The target is acyl-CoA-binding domain-containing protein 5-like, from Eumetazoa, and the sequence shown may be one domain of it. The binder is an antibody Fv, a heavy and a light variable domain. Every structure and every outcome below is computed by a prediction model, not measured in the lab.

Target sequence: MPNLLSHPGSFQPTNEMMLKFYGFYKQATEGPCKLSRPGFWDPIGRYKWDAWSSLGDMTKEEAMIAYVEEIKKFIYLVDLVYL

Starting design, heavy then light: VH: QVQLVQSGAEVKKPGSSVKVSCKASGGTSSNDAIGWVRQAPGQGLEWVGSVSPLWGTINYARKFQGRVTITADKSSNIAYMELTSLRFEDTAVYYCARDNYEIVEEDDEEYEEYNEVWGQGTTVTVSS VL: QSALTQPPSASGSPGQSVTISCTGTYNGGIDIHDVSWYQQHAGKVPKLMIFENSKRPSGVPDRFSGSKSGNTASLTVSGLQAEDEADYYCSSLIYENFEIVFGGGTKLTVL

Predicted starting complex, target first:
Amino acid sequence: MPNLLSHPGSFQPTNEMMLKFYGFYKQATEGPCKLSRPGFWDPIGRYKWDAWSSLGDMTKEEAMIAYVEEIKKFIYLVDLVYL
Amino acid sequence: QVQLVQSGAEVKKPGSSVKVSCKASGGTSSNDAIGWVRQAPGQGLEWVGSVSPLWGTINYARKFQGRVTITADKSSNIAYMELTSLRFEDTAVYYCARDNYEIVEEDDEEYEEYNEVWGQGTTVTVSS
Amino acid sequence: QSALTQPPSASGSPGQSVTISCTGTYNGGIDIHDVSWYQQHAGKVPKLMIFENSKRPSGVPDRFSGSKSGNTASLTVSGLQAEDEADYYCSSLIYENFEIVFGGGTKLTVL
């Protein structure tokens, strides 16, 4: 993504994609979510927690694979838009 | 029991700034988020922004972005909301609110109960 | 004004039931999440009555109930009592921008 992406309108991940990246990353590095759900006054925290907690008993290895596959989907979409 | 005690009423001129404080007292300290909500005279509730010490997040309503700064000092259990470039329409009561989990004992059992704690409100009047 | 639409008023007689709706703006595509309901008596701070669509905090009578179907949340107050006369606000998390929004409020009158 270096200098060649200075064009206006560079593709950005959606909130949905960012939350998926976050959830898989946390599951891969720390395993299943053991934190309590954040309160109502933390909307970002709640959506992050939901993205991580929804992965349930997914193993760290499975989560790493899912993280990589999700990144590949984003890179593929960027390539489509860039071309 | 946890209480949120806010700073006193303020009268400000247009174009100035106000900083409202919200101190948690009478309970255990919490990393739970603090939300700021305002209510103009005769009007409804409006979210201004929130801070989450636990998740390290600060979030502002788009309407206030660029004019509001929300901070929290965990060591003192005080949160602050500062609103700059005040306008007449910023006249409102400003509330802080926080999630609250309490353990309640009844006879042989303990229950974890969720509620919210609200500050008493801080009246900010913007007047020439 | 608000992304959540509530009727401006509602009324019922003592002992009856009243339902107050809270709908995300259709044209805006606002999906509601984790709806809360607040009761506010004149001159008082808001009080949480319902959270996470249908859950009741301790100390809130079970005649207050909440539900959500699609993009509409509802607060039902059964067995109306005089002290239920107040303003009622819904609130929601908004996925698209991680904001919190409130409805415009409903003035409940007990006849």

Residues are numbered sequentially along each chain, so the numbers do not follow a standard antibody scheme. In the starting model the Fv sits over a loop of the target, L35 to D42, and over the helices on either side of it. The target's W41 is the centre of the heavy chain's footprint: heavy A33, V37, W47, A97, E116 and W118 all pack against it, and the side chain of heavy S50 hydrogen-bonds to its backbone. Next to it, heavy S52 and T57 hydrogen-bond to the target's D42.

The light chain covers the helical side. Light D34 and E52 form salt bridges with the target's R37 and R46, light H33 hydrogen-bonds to the target's Y47, and light L93, Y95 and F98 pack around Y47 and its neighbours. This design is the first incumbent, and each round changes the incumbent of the moment.

Round 1: heavy A33G

Following heavy A33G, the complex with the target is predicted to be equally stable, and the incumbent stays. Heavy A33 lies in CDR-H1, where its small methyl side chain packs on the target's W41 and D42. Glycine has no side chain, and only slight contact with those two residues remains. The likely reason for the small effect is that a methyl group contributes little surface, while larger heavy-chain residues still surround W41.

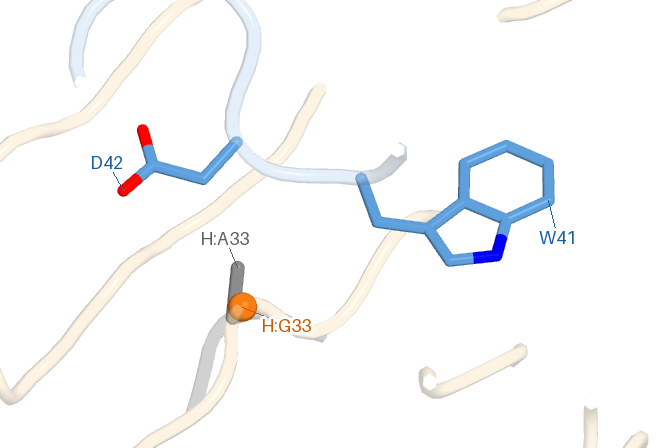
Close-up of heavy A33G with the target's W41 and D42; the old side chain is gray, the new one orange and the target's residues blue. Here and below, any dashes link polar atoms that lie close in one sampled model; the discussion ignores those that don't recur across predictions.

Round 2: light H33K

In silico, light H33K should raise affinity for the target, and the mutant becomes the incumbent. Light H33, in CDR-L1, hydrogen-bonds to the target's Y47. Lysine gives up that bond but packs on Y47 and forms a salt bridge with the target's D50. The new charge also lies near the target's R37, a like charge, and light D34 now sits close to D50, another like pair. The predicted gain suggests that the positive charge facing D50 outweighs both drawbacks.

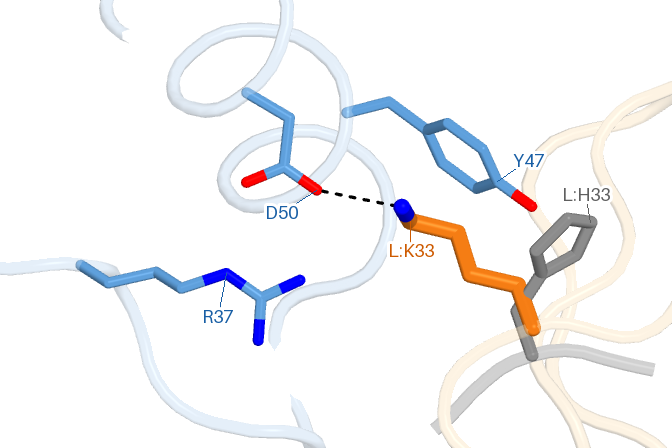
Close-up of light H33K with the target's R37, Y47 and D50.

Round 3: heavy I58L

Mutant heavy I58L; the target binding is predicted to be preserved, and the incumbent stays. Heavy I58, in CDR-H2, makes no lasting contact with the target. Leucine, an aliphatic side chain of the same size, only grazes the target's I44. Elsewhere, the backbone hydrogen bond from light E96 to the target's N15 disappears from the model, with no visible cost to the prediction. Exchanging one greasy side chain for its isomer at the margin of the interface probably changes too little to matter.

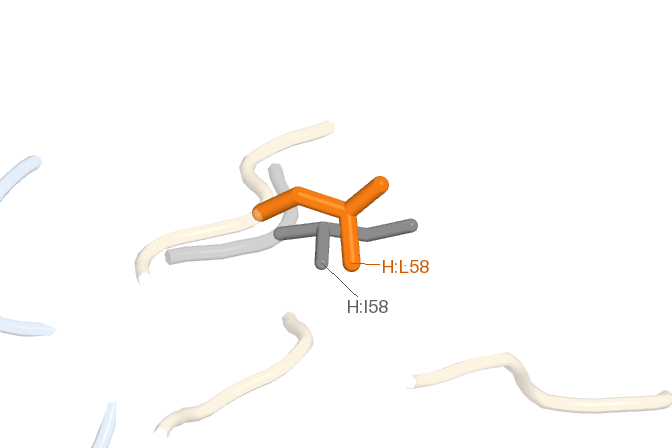
Close-up of heavy I58L, with no target residue close enough to be drawn.

Round 4: light K33V

Mutant: light K33V; classification: predicted affinity-reducing. The incumbent keeps its lysine. Light K33 packs on the target's Y47 and pairs with D50, whereas valine, short and uncharged, has only a light touch on Y47 and no salt bridge. Light L93 also stops packing on the target's R46. There are compensations: the side chain of heavy Y101 gains a hydrogen bond to the backbone of R37, and the like-charge contacts around lysine and light D34 are gone. They do not rescue the prediction, which suggests that the lost pairing with D50 matters more.

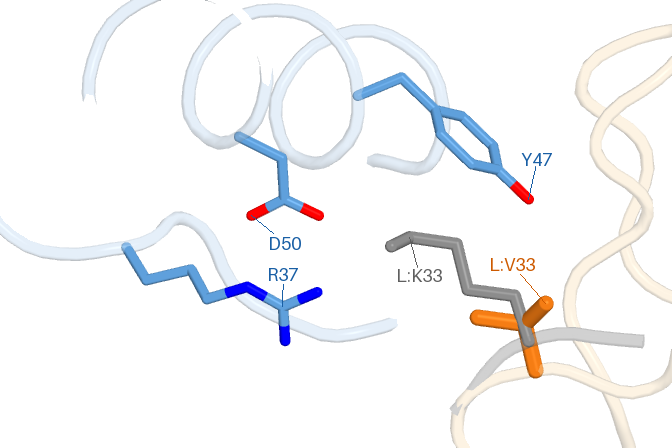
Close-up of light K33V with the target's R37, Y47 and D50.

Round 5: heavy Y101F

Following heavy Y101F, the complex with the target is predicted to be more stable, and the mutant becomes the incumbent. Heavy Y101 is in CDR-H3, where it makes only glancing contact with the target's R37, P38, G39 and R46. Phenylalanine is the same ring without the hydroxyl, and it packs on G39. Light S91 also gains packing on the target's F40. A plausible reading is that the tyrosine's hydroxyl has no steady partner here, so the less polar ring settles better against the loop.

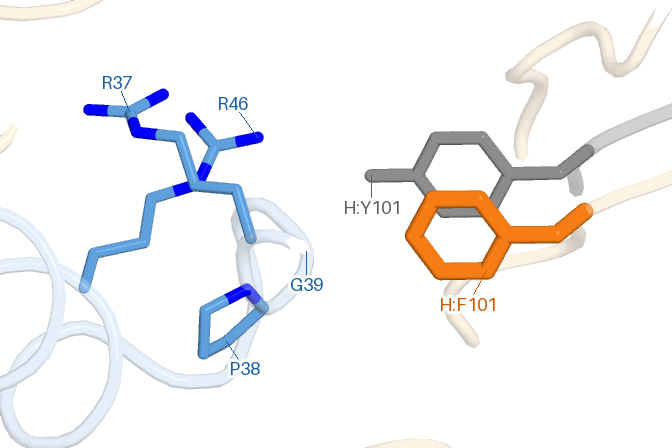
Close-up of heavy Y101F with the target's R37, P38, G39 and R46.

Round 6: heavy I34S

In silico, heavy I34S should not alter affinity for the target, and the incumbent stays. Heavy I34, in CDR-H1, has only marginal contact with the target's W41, and the smaller, polar serine has much the same. The position seems to lie too far to the side of W41 for the loss of a greasy side chain to register at the interface.

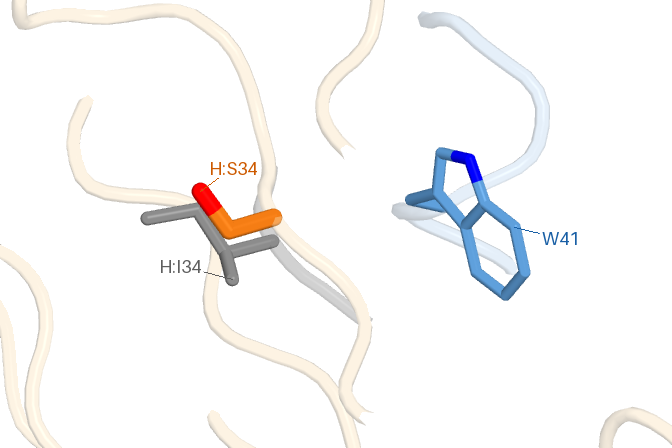
Close-up of heavy I34S with the target's W41.

Round 7: light S91A

Mutant light S91A; the target binding is predicted to be preserved, and the incumbent stays. Light S91, in CDR-L3, packs on the target's F40, and alanine does the same. The mutation removes only a hydroxyl, which makes no hydrogen bond to the target in the incumbent, so little is expected to change.

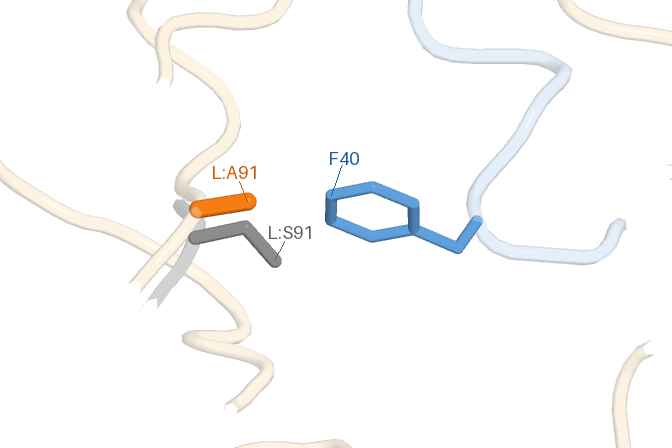
Close-up of light S91A with the target's F40.

Round 8: heavy S50G

Mutant: heavy S50G; classification: predicted affinity-neutral. The incumbent stays. The side chain of heavy S50, in CDR-H2, hydrogen-bonds to the backbone of the target's W41. Glycine cannot make that bond and has no lasting contact in its place. The contacts alone would suggest a cost, yet none is predicted. Perhaps the many other heavy-chain residues around W41 hold it well enough without this bond.

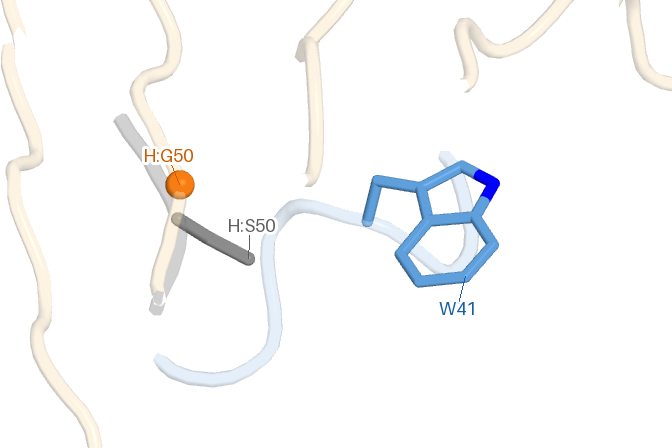
Close-up of heavy S50G with the target's W41.

Round 9: light S91G

Following light S91G, the complex with the target is predicted to be equally stable, and the incumbent stays. This is the CDR-L3 position that took alanine in round 7. Glycine goes further, and the packing of S91 on the target's F40 shrinks to a faint touch. Other contacts appear: light S36 packs on F40, light F102 packs on the target's W41, and the side chain of heavy D99 hydrogen-bonds to the backbone of G39. These may offset the loss, which was small to begin with.

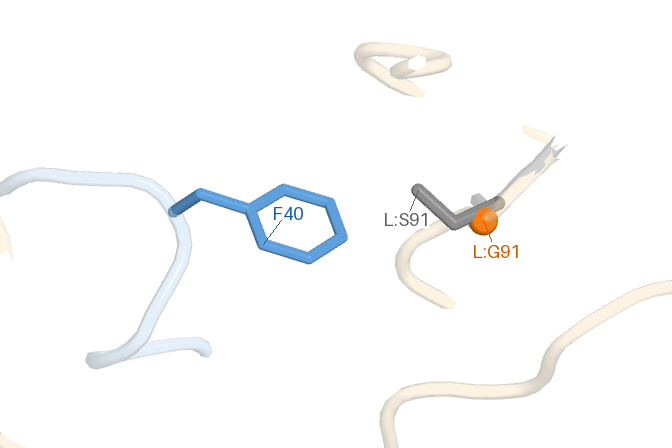
Close-up of light S91G with the target's F40.

Round 10: heavy S52T

In silico, heavy S52T should not alter affinity for the target, and the incumbent stays. Heavy S52, in CDR-H2, both hydrogen-bonds to and packs on the target's D42. Threonine keeps the hydroxyl and the hydrogen bond, though the packing is no longer seen. On the light chain, the side chain of Y95 gains a hydrogen bond to the backbone of the target's N15. Keeping the polar link to an acidic residue is the likeliest reason that the prediction holds steady.

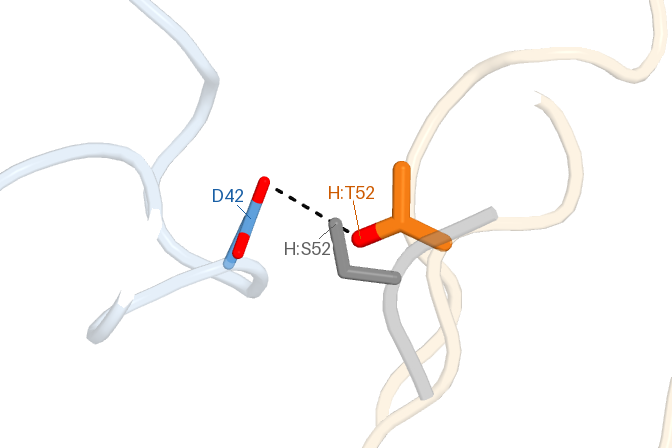
Close-up of heavy S52T with the target's D42.

Round 11: light Y95L

Mutant light Y95L; the target binding is predicted to be enhanced, and the mutant becomes the incumbent. Light Y95, in CDR-L3, packs on the target's E16, L19 and Y47. Its side chain hydrogen-bonds to the backbone of E16, and its own backbone bonds to Y47. Leucine loses the side-chain bond and the packing on L19. It still packs on E16 and Y47, adds packing on N15, and its backbone now bonds to both N15 and Y47. The smaller, wholly nonpolar side chain may let the loop sit closer to the helix, but the contacts show a trade rather than a clear gain, so this reason is tentative.

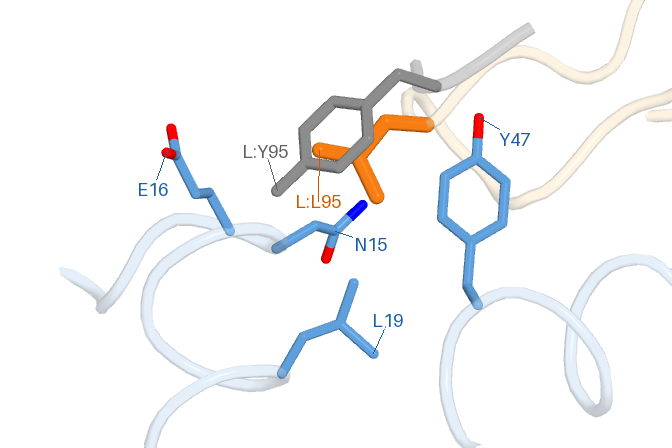
Close-up of light Y95L with the target's N15, E16, L19 and Y47.

Round 12: light K33W

Mutant: light K33W; classification: predicted affinity-reducing. The incumbent keeps its lysine. Tryptophan at this CDR-L1 position still packs on the target's Y47 and hydrogen-bonds to D50, and light L93 and E96 gain backbone hydrogen bonds to Y47 and N15. What is missing is the positive charge, and with it the salt bridge to D50. Together with the valine of round 4, this suggests that a large surface or a neutral hydrogen bond does not replace the charge.

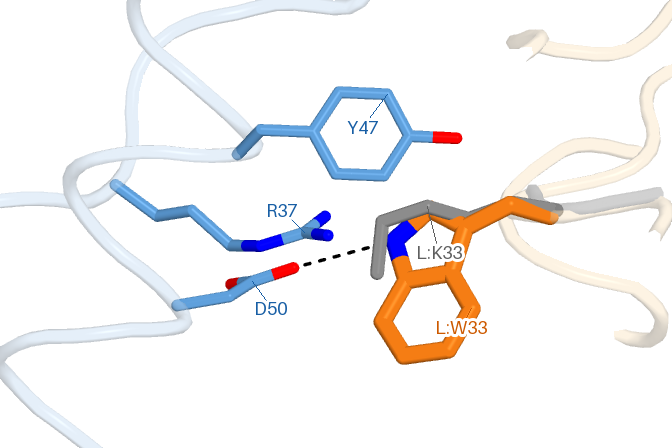
Close-up of light K33W with the target's R37, Y47 and D50.

Round 13: heavy I34S

Following heavy I34S, the complex with the target is predicted to be equally stable, and the incumbent stays. The mutation is the one from round 6, now on a background that carries light L95. The picture is the same: isoleucine and serine both make only passing contact with the target's W41. The position appears indifferent to the change on either background.

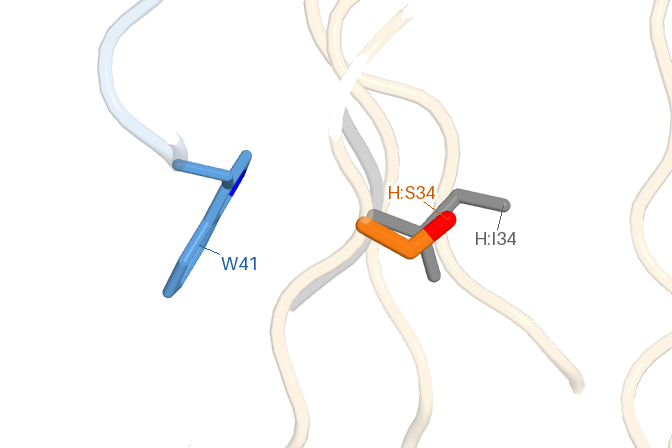
Close-up of heavy I34S with the target's W41.

Round 14: light N53D

In silico, light N53D should not alter affinity for the target, and the incumbent stays. Light N53 is in CDR-L2, beside the E52 that pairs with the target's R37 and R46. Neither asparagine nor aspartate makes a lasting contact of its own. An added negative charge could in principle suit this basic patch, but here it probably lies too far away to help.

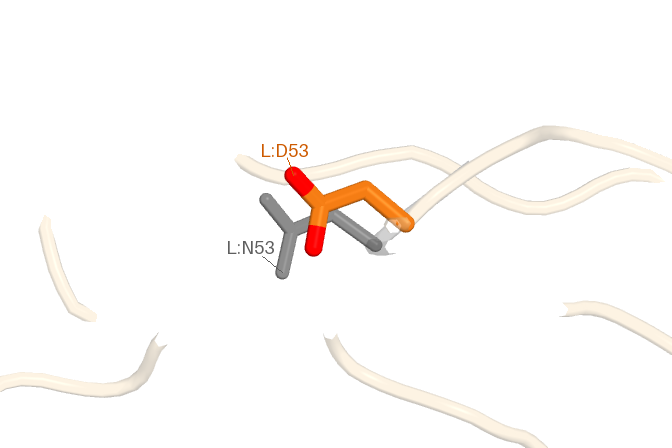
Close-up of light N53D, with no target residue close enough to be drawn.

Round 15: light I30V

Mutant light I30V; the target binding is predicted to be preserved, and the incumbent stays. Light I30, in CDR-L1, does not engage the target, and neither does valine, which is slightly smaller and just as nonpolar. With no contact to lose, a neutral prediction is unsurprising.

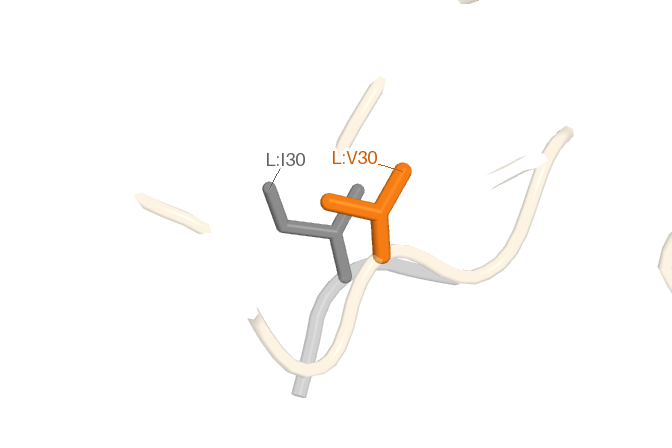
Close-up of light I30V, with no target residue close enough to be drawn.

The overall best is the design from round 11, which carries light H33K + heavy Y101F + light Y95L. It is predicted to be far better than the starting design, and its modelled interface is confident.

Final design, heavy then light: VH: QVQLVQSGAEVKKPGSSVKVSCKASGGTSSNDAIGWVRQAPGQGLEWVGSVSPLWGTINYARKFQGRVTITADKSSNIAYMELTSLRFEDTAVYYCARDNFEIVEEDDEEYEEYNEVWGQGTTVTVSS VL: QSALTQPPSASGSPGQSVTISCTGTYNGGIDIKDVSWYQQHAGKVPKLMIFENSKRPSGVPDRFSGSKSGNTASLTVSGLQAEDEADYYCSSLILENFEIVFGGGTKLTVL

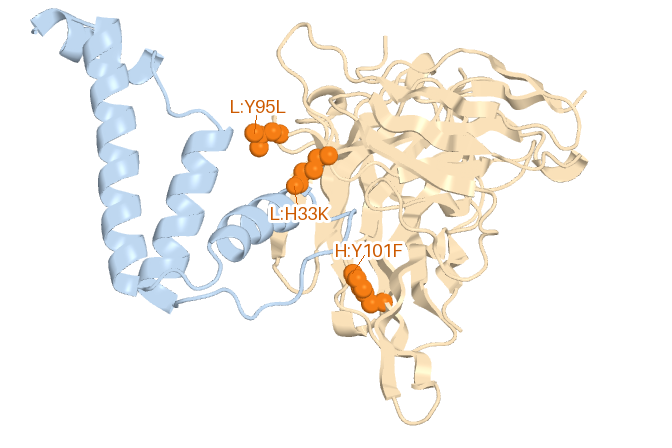
The whole final complex, with the target pale blue, the binder pale orange and the side chains that differ from the start shown as orange spheres.

What this target wants from a binder

The predictions favor a positive charge at light 33, within reach of the target's D50. Lysine there is preferred to histidine, valine and tryptophan, so neutral replacements are best avoided, even bulky ones that still touch Y47. At heavy 101, beside the G39 loop, they favor a nonpolar aromatic ring over tyrosine. At light 95, against N15, E16 and Y47, they favor leucine over tyrosine. Each of these last two preferences rests on a single comparison.

Around W41 the model relies on a broad nonpolar surround, and near R37 and R46 on the acidic pair light D34 and E52. Neither feature is tested here, so keeping them is a cautious choice rather than a demonstrated need.

Other positions look tolerant of the changes tried. Light 91 accepts serine, alanine or glycine, and small changes at heavy 33, 34, 50, 52 and 58 leave the prediction level. So do those at light 30 and 53, which lie away from the target. A lost contact is therefore not always a predicted loss of affinity: what surrounds it matters too.